The binder covered a long helical face of an outer membrane efflux protein from Oceanococcus atlanticus. One end of that face was rich in leucine, while the rest mixed small hydrophobic patches with acidic and basic side chains.

The target, possibly one domain of the full protein: MADRRAALLNELEQAHAMAEEAAHEIALYEGALIPRTRESLSAARAEYGSGSGSFLDVLLAEQVLLKAELELERSRADYDIAIAQLQRWSGSPLPEPTQSLRNSE

The starting design, an 83-residue minibinder: DEEEELEEEEAQLDALEREIDRLARYIVRVAAAVAEAEEEEEDEDSRERGRPRVPSLEALFSAAMSRLQTLRDELERIRRRRR

Computed backbone of the complex, before any changes:
């Protein structure tokens, strides 16, 4: 009894920490990193178009933005995983639509 | 089911990350090729060495931009599936 309760509490703590870390990362990318990276790309494109910048600078800025966008999507996936783990360990049903599968058990 | 969808999404993101990292290494090679072309232009006598100059660099730039757009489109498809 005590060992099972302690293991459950530990898994809930781990899932909660994962969700908090992912939410923090999402906020950082959405609120700061991605907007700043988009501005940098826009500046590189404008400088290239006016002849004052190199196309290499545009390529580099594009790659940085793409990597940042990937990292945002990974953080969103991490958040979804953590939420699913919290629902699993709290005994909550999944949010949609597997009620027929649960009824069969 | 949702667990299978999450695992599938992780695999797609892992594959996309590998492609983005490969593109980053390709861009490093493009930068090196640009630097070599600029060094050879300083040597006025180097034009007889038969190195492909303008079309080769333009091809590298075009390939890099095309690959960037492909990977961006793939990321956008992953984003839409999450909804």
């Amino acid at each position: 009894m005590a060992d099972r309760r302690a293991a459950l509490l530990n898994e809930l703590e781990q899932a909660h920490a994962m969700a908090e870390e992912a939410a923090h990362e999402i906020a950082l990318y959405e609120g700061a990193l991605i907007p700043r990276t988009r501005e940098s790309l826009s500046a590189a494109r404008a400088e290239y178009g006016s002849g004052s910048g190199s196309f290499l600078d545009v390529l580099l800025a594009e790659q940085v933005l793409l990597k940042a966008e990937l990292e945002l999507e990974r953080s969103r996936a991490d958040y979804d995983i953590a939420i699913a783990q919290l629902q699993r360990w709290s005994g909550s049903p999944l949010p949609e639509p597997t009620q027929s599968l649960r009824n069969s058990e | 089911d949702e667990e299978e969808e999450l695992e599938e999404e992780e695999a797609q993101l892992d594959a996309l990350e590998r492609e983005i990292d490969r593109l980053a290494r390709y861009i490093v090679r493009v930068a090196a090729a640009v630097a070599e072309a600029e060094e050879e232009e300083e040597d006025e006598d180097s034009r007889e060495r038969g190195r492909p100059r303008v079309p080769s660099l333009e091809a590298l730039f075009s390939a890099a931009m095309s690959r960037l757009q492909t990977l961006r489109d793939e990321l956008e498809r992953i984003r839409r599936r999450r909804r």

Every structure and outcome here was computed, and none came from a binding experiment. The binder lay against the target with its first and third helices. Throughout, a letter with a number, such as L70, means a target residue, and binder residues go by position.

## Mutant 1

The first mutant swapped L to P at position 13, D to L at 21, F to W at 61 and L to S at 71. Position 13 had rested against L70, E73 and R74, and 21 had paired with K67. Position 61 had covered F55 and L59, while 71 grazed L66.

The combination was predicted to be severely damaging, and no reliable complex emerged. Proline may have disrupted the first helix, though the lost salt bridge could also have mattered.

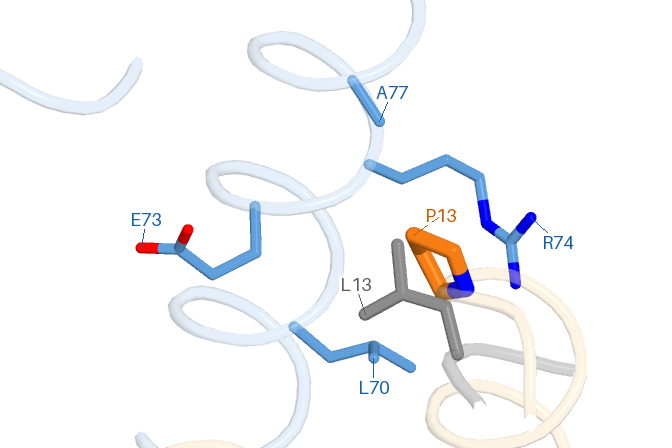
L to P at position 13, overlaid on the earlier pose, with the old side chain gray, the new one orange and the target's L70, E73, R74 and A77 blue. Dashes in these pictures mark polar contacts in a single prediction; the description keeps to bonds found in a majority of the models.

## Mutant 2

Next came E to D at position 2, L to Y at 13 and L to I at 75. Position 2 had no lasting contact, 13 sat by L70, E73 and R74, and 75 spanned L66, E69, L70 and E73.

This mutant ranked lower than the working design. Tyrosine kept the old contacts and added A77, but isoleucine lost E69 and E73, and position 17 let go of its salt bridge to K67. The altered shapes may have reseated the helices.

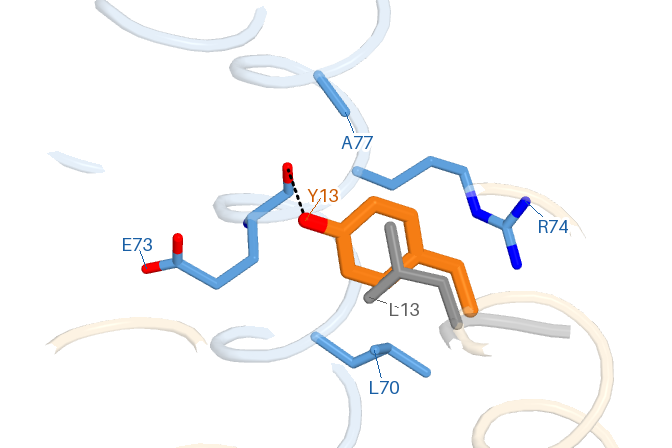
L to Y at position 13, beside L70, E73, R74 and A77.

## Mutant 3

L to Y at position 13, over L70, E73 and R74, now came with I to S at 27 and R to Y at 79. The isoleucine had touched L59, L60 and Q63, and the arginine had paired with E73.

Affinity was expected to be sharply reduced, and the binder found no dependable placement. Since the same tyrosine had docked before, the loss of hydrophobic cover or of the charge pair probably contributed.

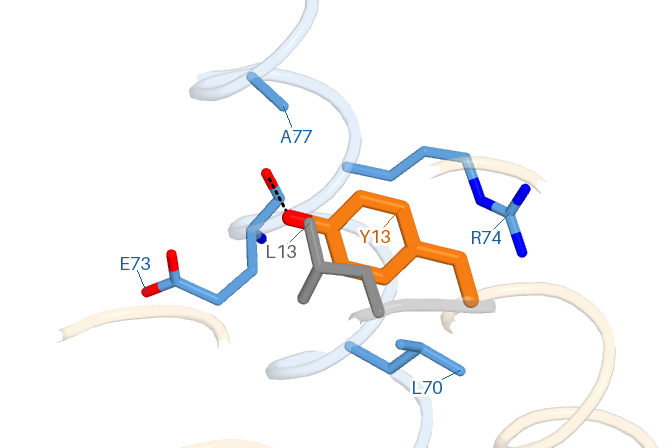
L to Y at position 13, with L70, E73, R74 and A77.

## Mutant 4

Here the swaps were L to W at position 13, F to M at 61 and R to Y at 72. The leucine had met L70, E73 and R74, the phenylalanine F55 and L59, and the arginine had formed salt bridges with E62 and E69.

The mutant ranked far lower. Tryptophan lost E73 and methionine lost L59. Tyrosine touched L66 and hydrogen-bonded to the backbone of E62, probably a poor exchange for a positive charge between acidic neighbours.

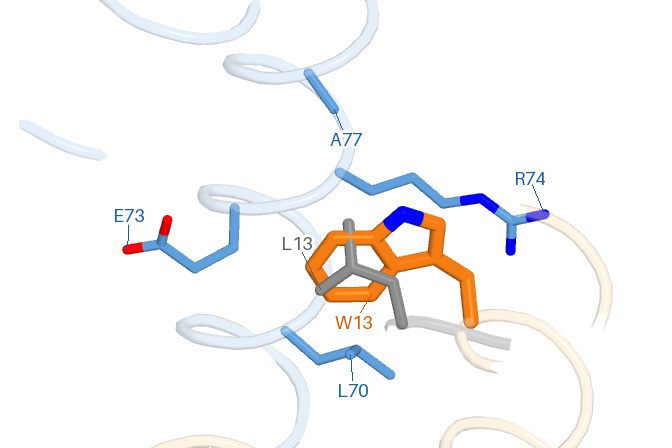
L to W at position 13, near L70, E73, R74 and A77.

## Mutant 5

This mutant carried L to F at position 13, A to S at 31, R to Y at 79 and R to N at 82. Position 13 had contacted L70, E73 and R74, and 31 had touched L56. Both arginines had paired with E73, and the one at 82 with D80 too.

The swaps were predicted to impair binding severely, leaving no credible pose. Removing both positive charges from this acidic patch was one plausible cause.

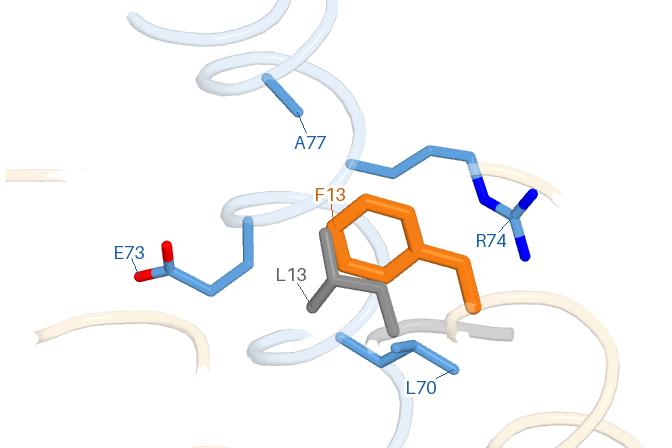
L to F at position 13, beside L70, E73, R74 and A77.

## Mutant 6

The next set was E to S at position 2, L to A at 16, R to M at 72 and R to E at 82. Position 2 had been free, and 16 had touched L70. The arginines had paired with E62 and E69, and with E73 and D80, respectively.

Together they were predicted to be highly damaging, with no well-defined complex. A glutamate facing E73 and D80 would probably have turned attraction into repulsion.

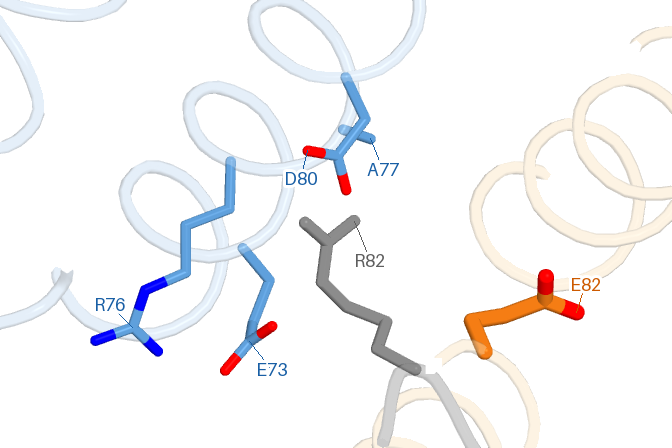
R to E at position 82, with E73, R76, A77 and D80.

## Mutant 7

On the third helix came L to M at position 68, R to L at 72 and L to A at 75. These had respectively leaned on E62 and Q63, paired with E62 and E69, and stretched from L66 to E73.

A steep reduction in affinity was expected, and the docking was uncertain. Leucine could not replace the salt bridges, and alanine was probably too short to cover L66 and L70.

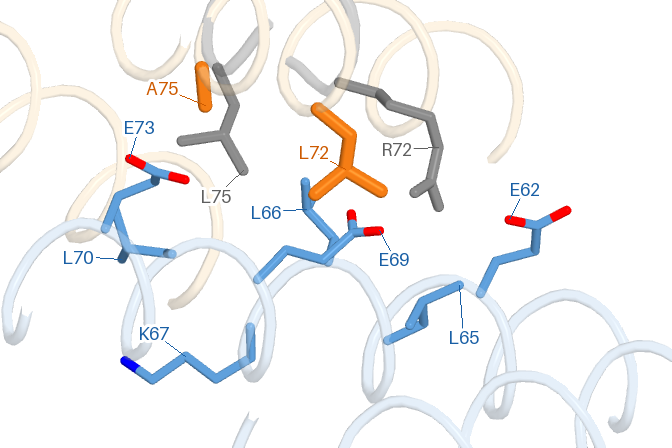
R to L at position 72 and L to A at 75, overlaid on the earlier pose near E62, L66, E69, L70 and E73.

## Mutant 8

L to V at position 16 joined L to A at 75 and R to K at 79. Both leucines had touched L70, the latter also L66, E69 and E73, and the arginine had paired with E73.

The result ranked far lower, without a reliable pose. Because lysine preserved the charge, the thinner hydrophobic cover around L70 seemed the likelier problem.

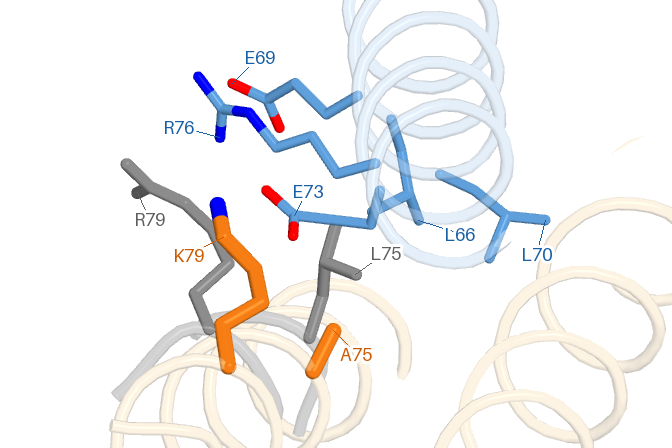
L to A at position 75 and R to K at 79, overlaid on the earlier pose by L66, E69, L70, E73 and R76.

## Mutant 9

This one combined L to I at position 16, I to L at 20, M to L at 65 and R to H at 72. Position 16 had met L70, position 20 L66, K67 and L70, and position 65 F55 and L59. The arginine had bridged E62 and E69.

Binding was predicted to be greatly impaired. Positions 16 and 65 kept their partners, but 20 lost L70. Histidine, shorter and mostly uncharged, only brushed L66 and E69, so the missing salt bridges were the main suspect.

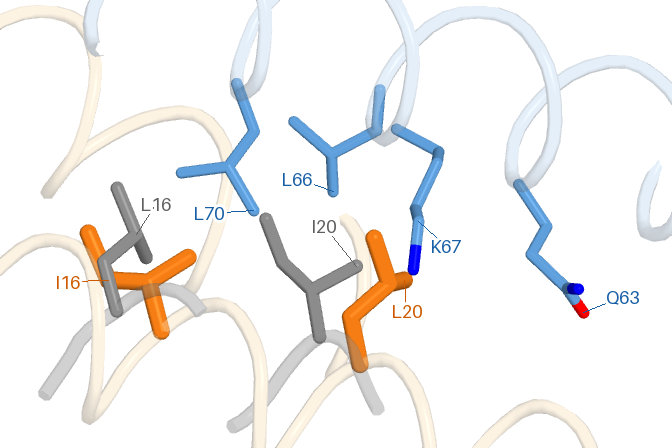
I to L at position 20 and L to I at 16, near Q63, L66, K67 and L70.

## Mutant 10

The swaps were E to K at position 2, E to I at 10 and L to F at 68. Position 2 had no steady partner. Position 10 had paired with R74 and touched I81, close to the like-charged D78, while 68 had lain against E62 and Q63.

These were predicted to be tolerated, with little change, and the working design stayed. Lysine remained free, isoleucine met A77, and phenylalanine touched L59 and Q63. New hydrophobic contact and relief from D78 may have offset the lost salt bridge.

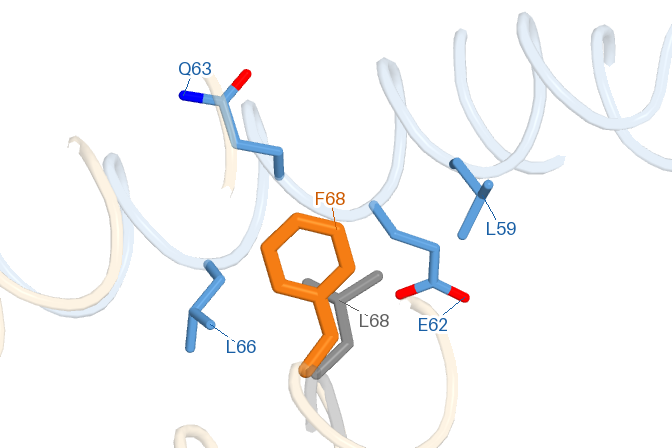
L to F at position 68, among L59, E62, Q63 and L66.

## Mutant 11

Then came L to I at position 16, D to L at 21, I to V at 27 and L to V at 75. The leucines had both touched L70, the aspartate had paired with K67, and the isoleucine had met L59, L60 and Q63.

The mutant was expected to have much reduced affinity, and no trustworthy arrangement appeared. The valines may have lacked reach, on top of the broken charge pair.

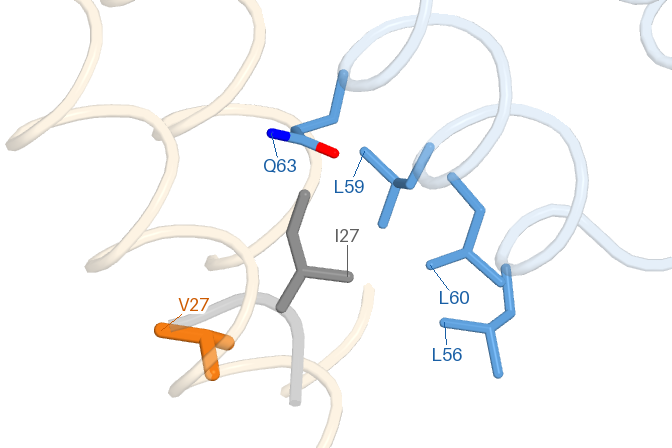
I to V at position 27, overlaid on the earlier pose beside L56, L59, L60 and Q63.

## Mutant 12

E to K at position 2, which had no contact, accompanied L to E at 13 and I to Y at 27. Position 13 had faced L70, E73 and R74, and 27 had faced L59, L60 and Q63.

This ranked far lower and could not be placed reliably. The lysine had appeared in a tolerated mutant, so suspicion fell on the glutamate near E73 or the bulky tyrosine.

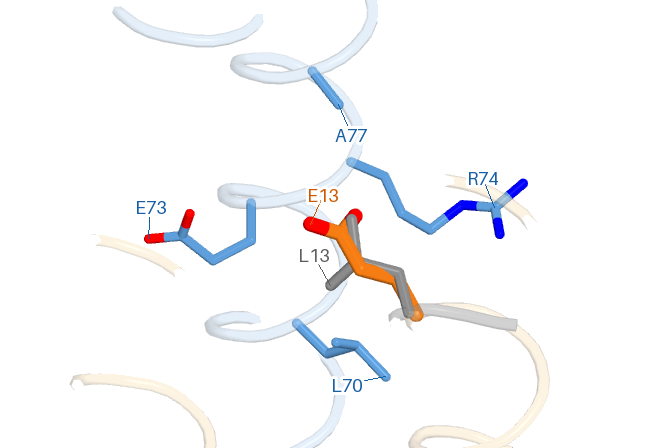
L to E at position 13, with L70, E73, R74 and A77.

## Mutant 13

This mutant had E to R at position 2, I to L at 27, L to I at 68 and I to V at 78. Positions 2 and 78 had no steady contacts, 27 had touched L59, L60 and Q63, and 68 had touched E62 and Q63.

The set was predicted to improve binding and became the working design. Arginine hydrogen-bonded to Q87, leucine kept the old partners, and isoleucine met L59, E62 and L66, while valine stayed clear of the target. Positions 20 and 23 gained contact with Q63, although 16 loosened from L70. A closer fit around Q63 and L66 may have helped, but no swap was isolated.

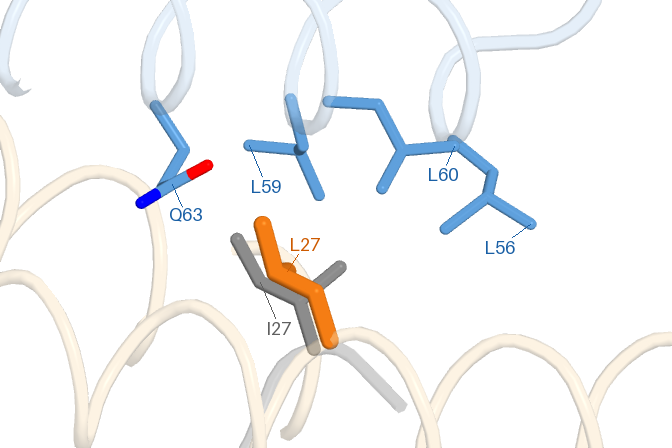
I to L at position 27, against L56, L59, L60 and Q63.

## Mutant 14

From that design came R to E at position 2, R to A at 53 and F to H at 61. Position 2 had bonded to Q87, 53 lay in a loop without steady contact, and 61 had covered F55 and L59.

These swaps were expected to reduce affinity. The Q87 bond disappeared, as did the salt bridge from position 72 to E69. Histidine still touched F55 and L59, but its polar ring probably suited them less well.

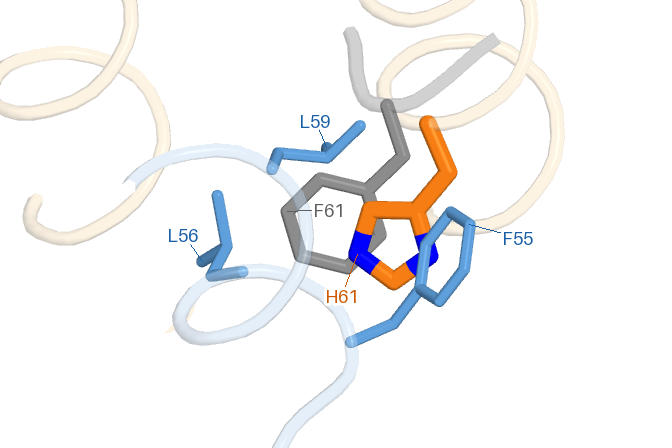
F to H at position 61, near F55, L56 and L59.

## Mutant 15

Next were E to I at position 9, I to V at 68 and Q to L at 69. Only 68 had held steady contacts, with L59, E62 and L66.

The mutant was predicted to be advantageous and took over as the working design. Valine kept E62 and L66, and the other new side chains made no lasting contact. Position 2 traded Q87 for a salt bridge with D80, 3 reached A84 and 10 reached A77, while 79 lost its salt bridge to E73. The swapped residues' own contacts did not explain the gain, though a subtle reseating might have.

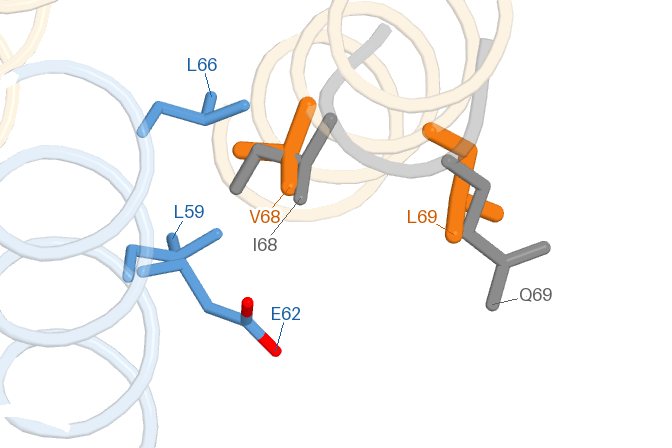
I to V at position 68 and Q to L at 69, with L59, E62 and L66.

## Mutant 16

This set was E to L at position 17, L to V at 27 and R to Y at 82. The glutamate had paired with K67 and R74, the leucine had touched L59, L60 and Q63, and the arginine had paired with E73 and D80.

It ranked far below the working design. The binder shifted, and none of the new side chains kept steady contact. Those salt bridges had probably helped hold the helices in register.

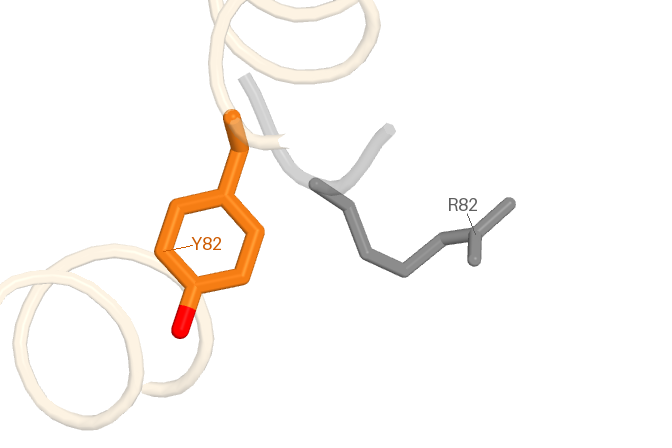
R to Y at position 82, with the old binder overlaid on the new pose and no target residue close enough to draw.

## Mutant 17

Here L to E at position 13 came with L to F at 16, F to H at 61 and L to F at 75. Position 13 had touched E73 and R74, and 16 had skimmed L70. Position 61 had covered F55, L56 and L59, and 75 had met E69, L70 and E73.

The swaps were predicted to be very damaging, and no convincing complex formed. Glutamate may have repelled E73 while the new rings crowded L70.

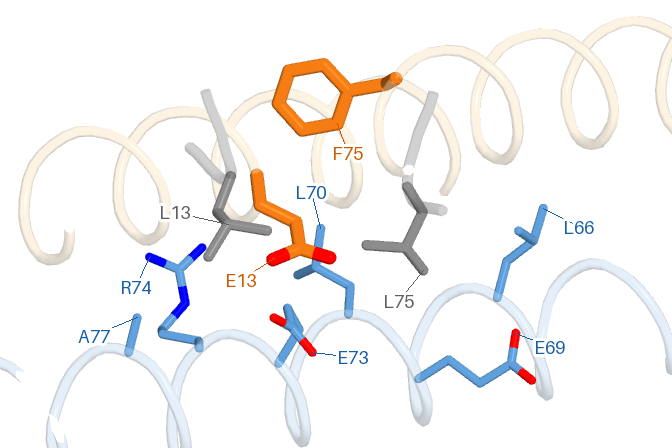
L to F at position 75 and L to E at 13, overlaid on the earlier pose near L66, E69, L70, E73, R74 and A77.

## What the target wanted

The best design was mutant 15, which also carried the swaps of mutant 13. It ranked far higher than the start, with a confidently modelled interface.

Its sequence: DREEELEEIEAQLDALEREIDRLARYLVRVAAAVAEAEEEEEDEDSRERGRPRVPSLEALFSAAMSRVLTLRDELERVRRRRR

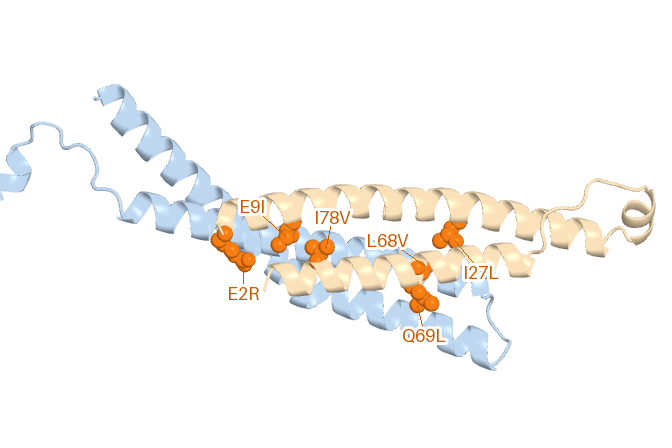
The final complex, with the target pale blue, the binder pale orange and side chains that differ from the start as orange spheres.

Because swaps always came in groups, the preferences were inferences. The predictions favored a hydrophobic core along the interface: phenylalanine at 61 and methionine at 65 over F55 and L59, leucine or isoleucine at 27 over L59 and L60, isoleucine at 20 by L66 and L70, and leucine at 13 and 75 near E73. Position 68 was more forgiving, with isoleucine and then valine in the improved designs.

Around that core, they favored complementary charges: acidic side chains at 14, 17 and 21 facing K67 and R74, and arginine at 72 for E62 and at 2 and 82 for the patch around D80 and E73.

The predictions argued against removing the arginines at 72 and 82, shortening the side chains at 27 and 75, making 61 polar, or putting proline, glutamate or an aromatic ring at 13.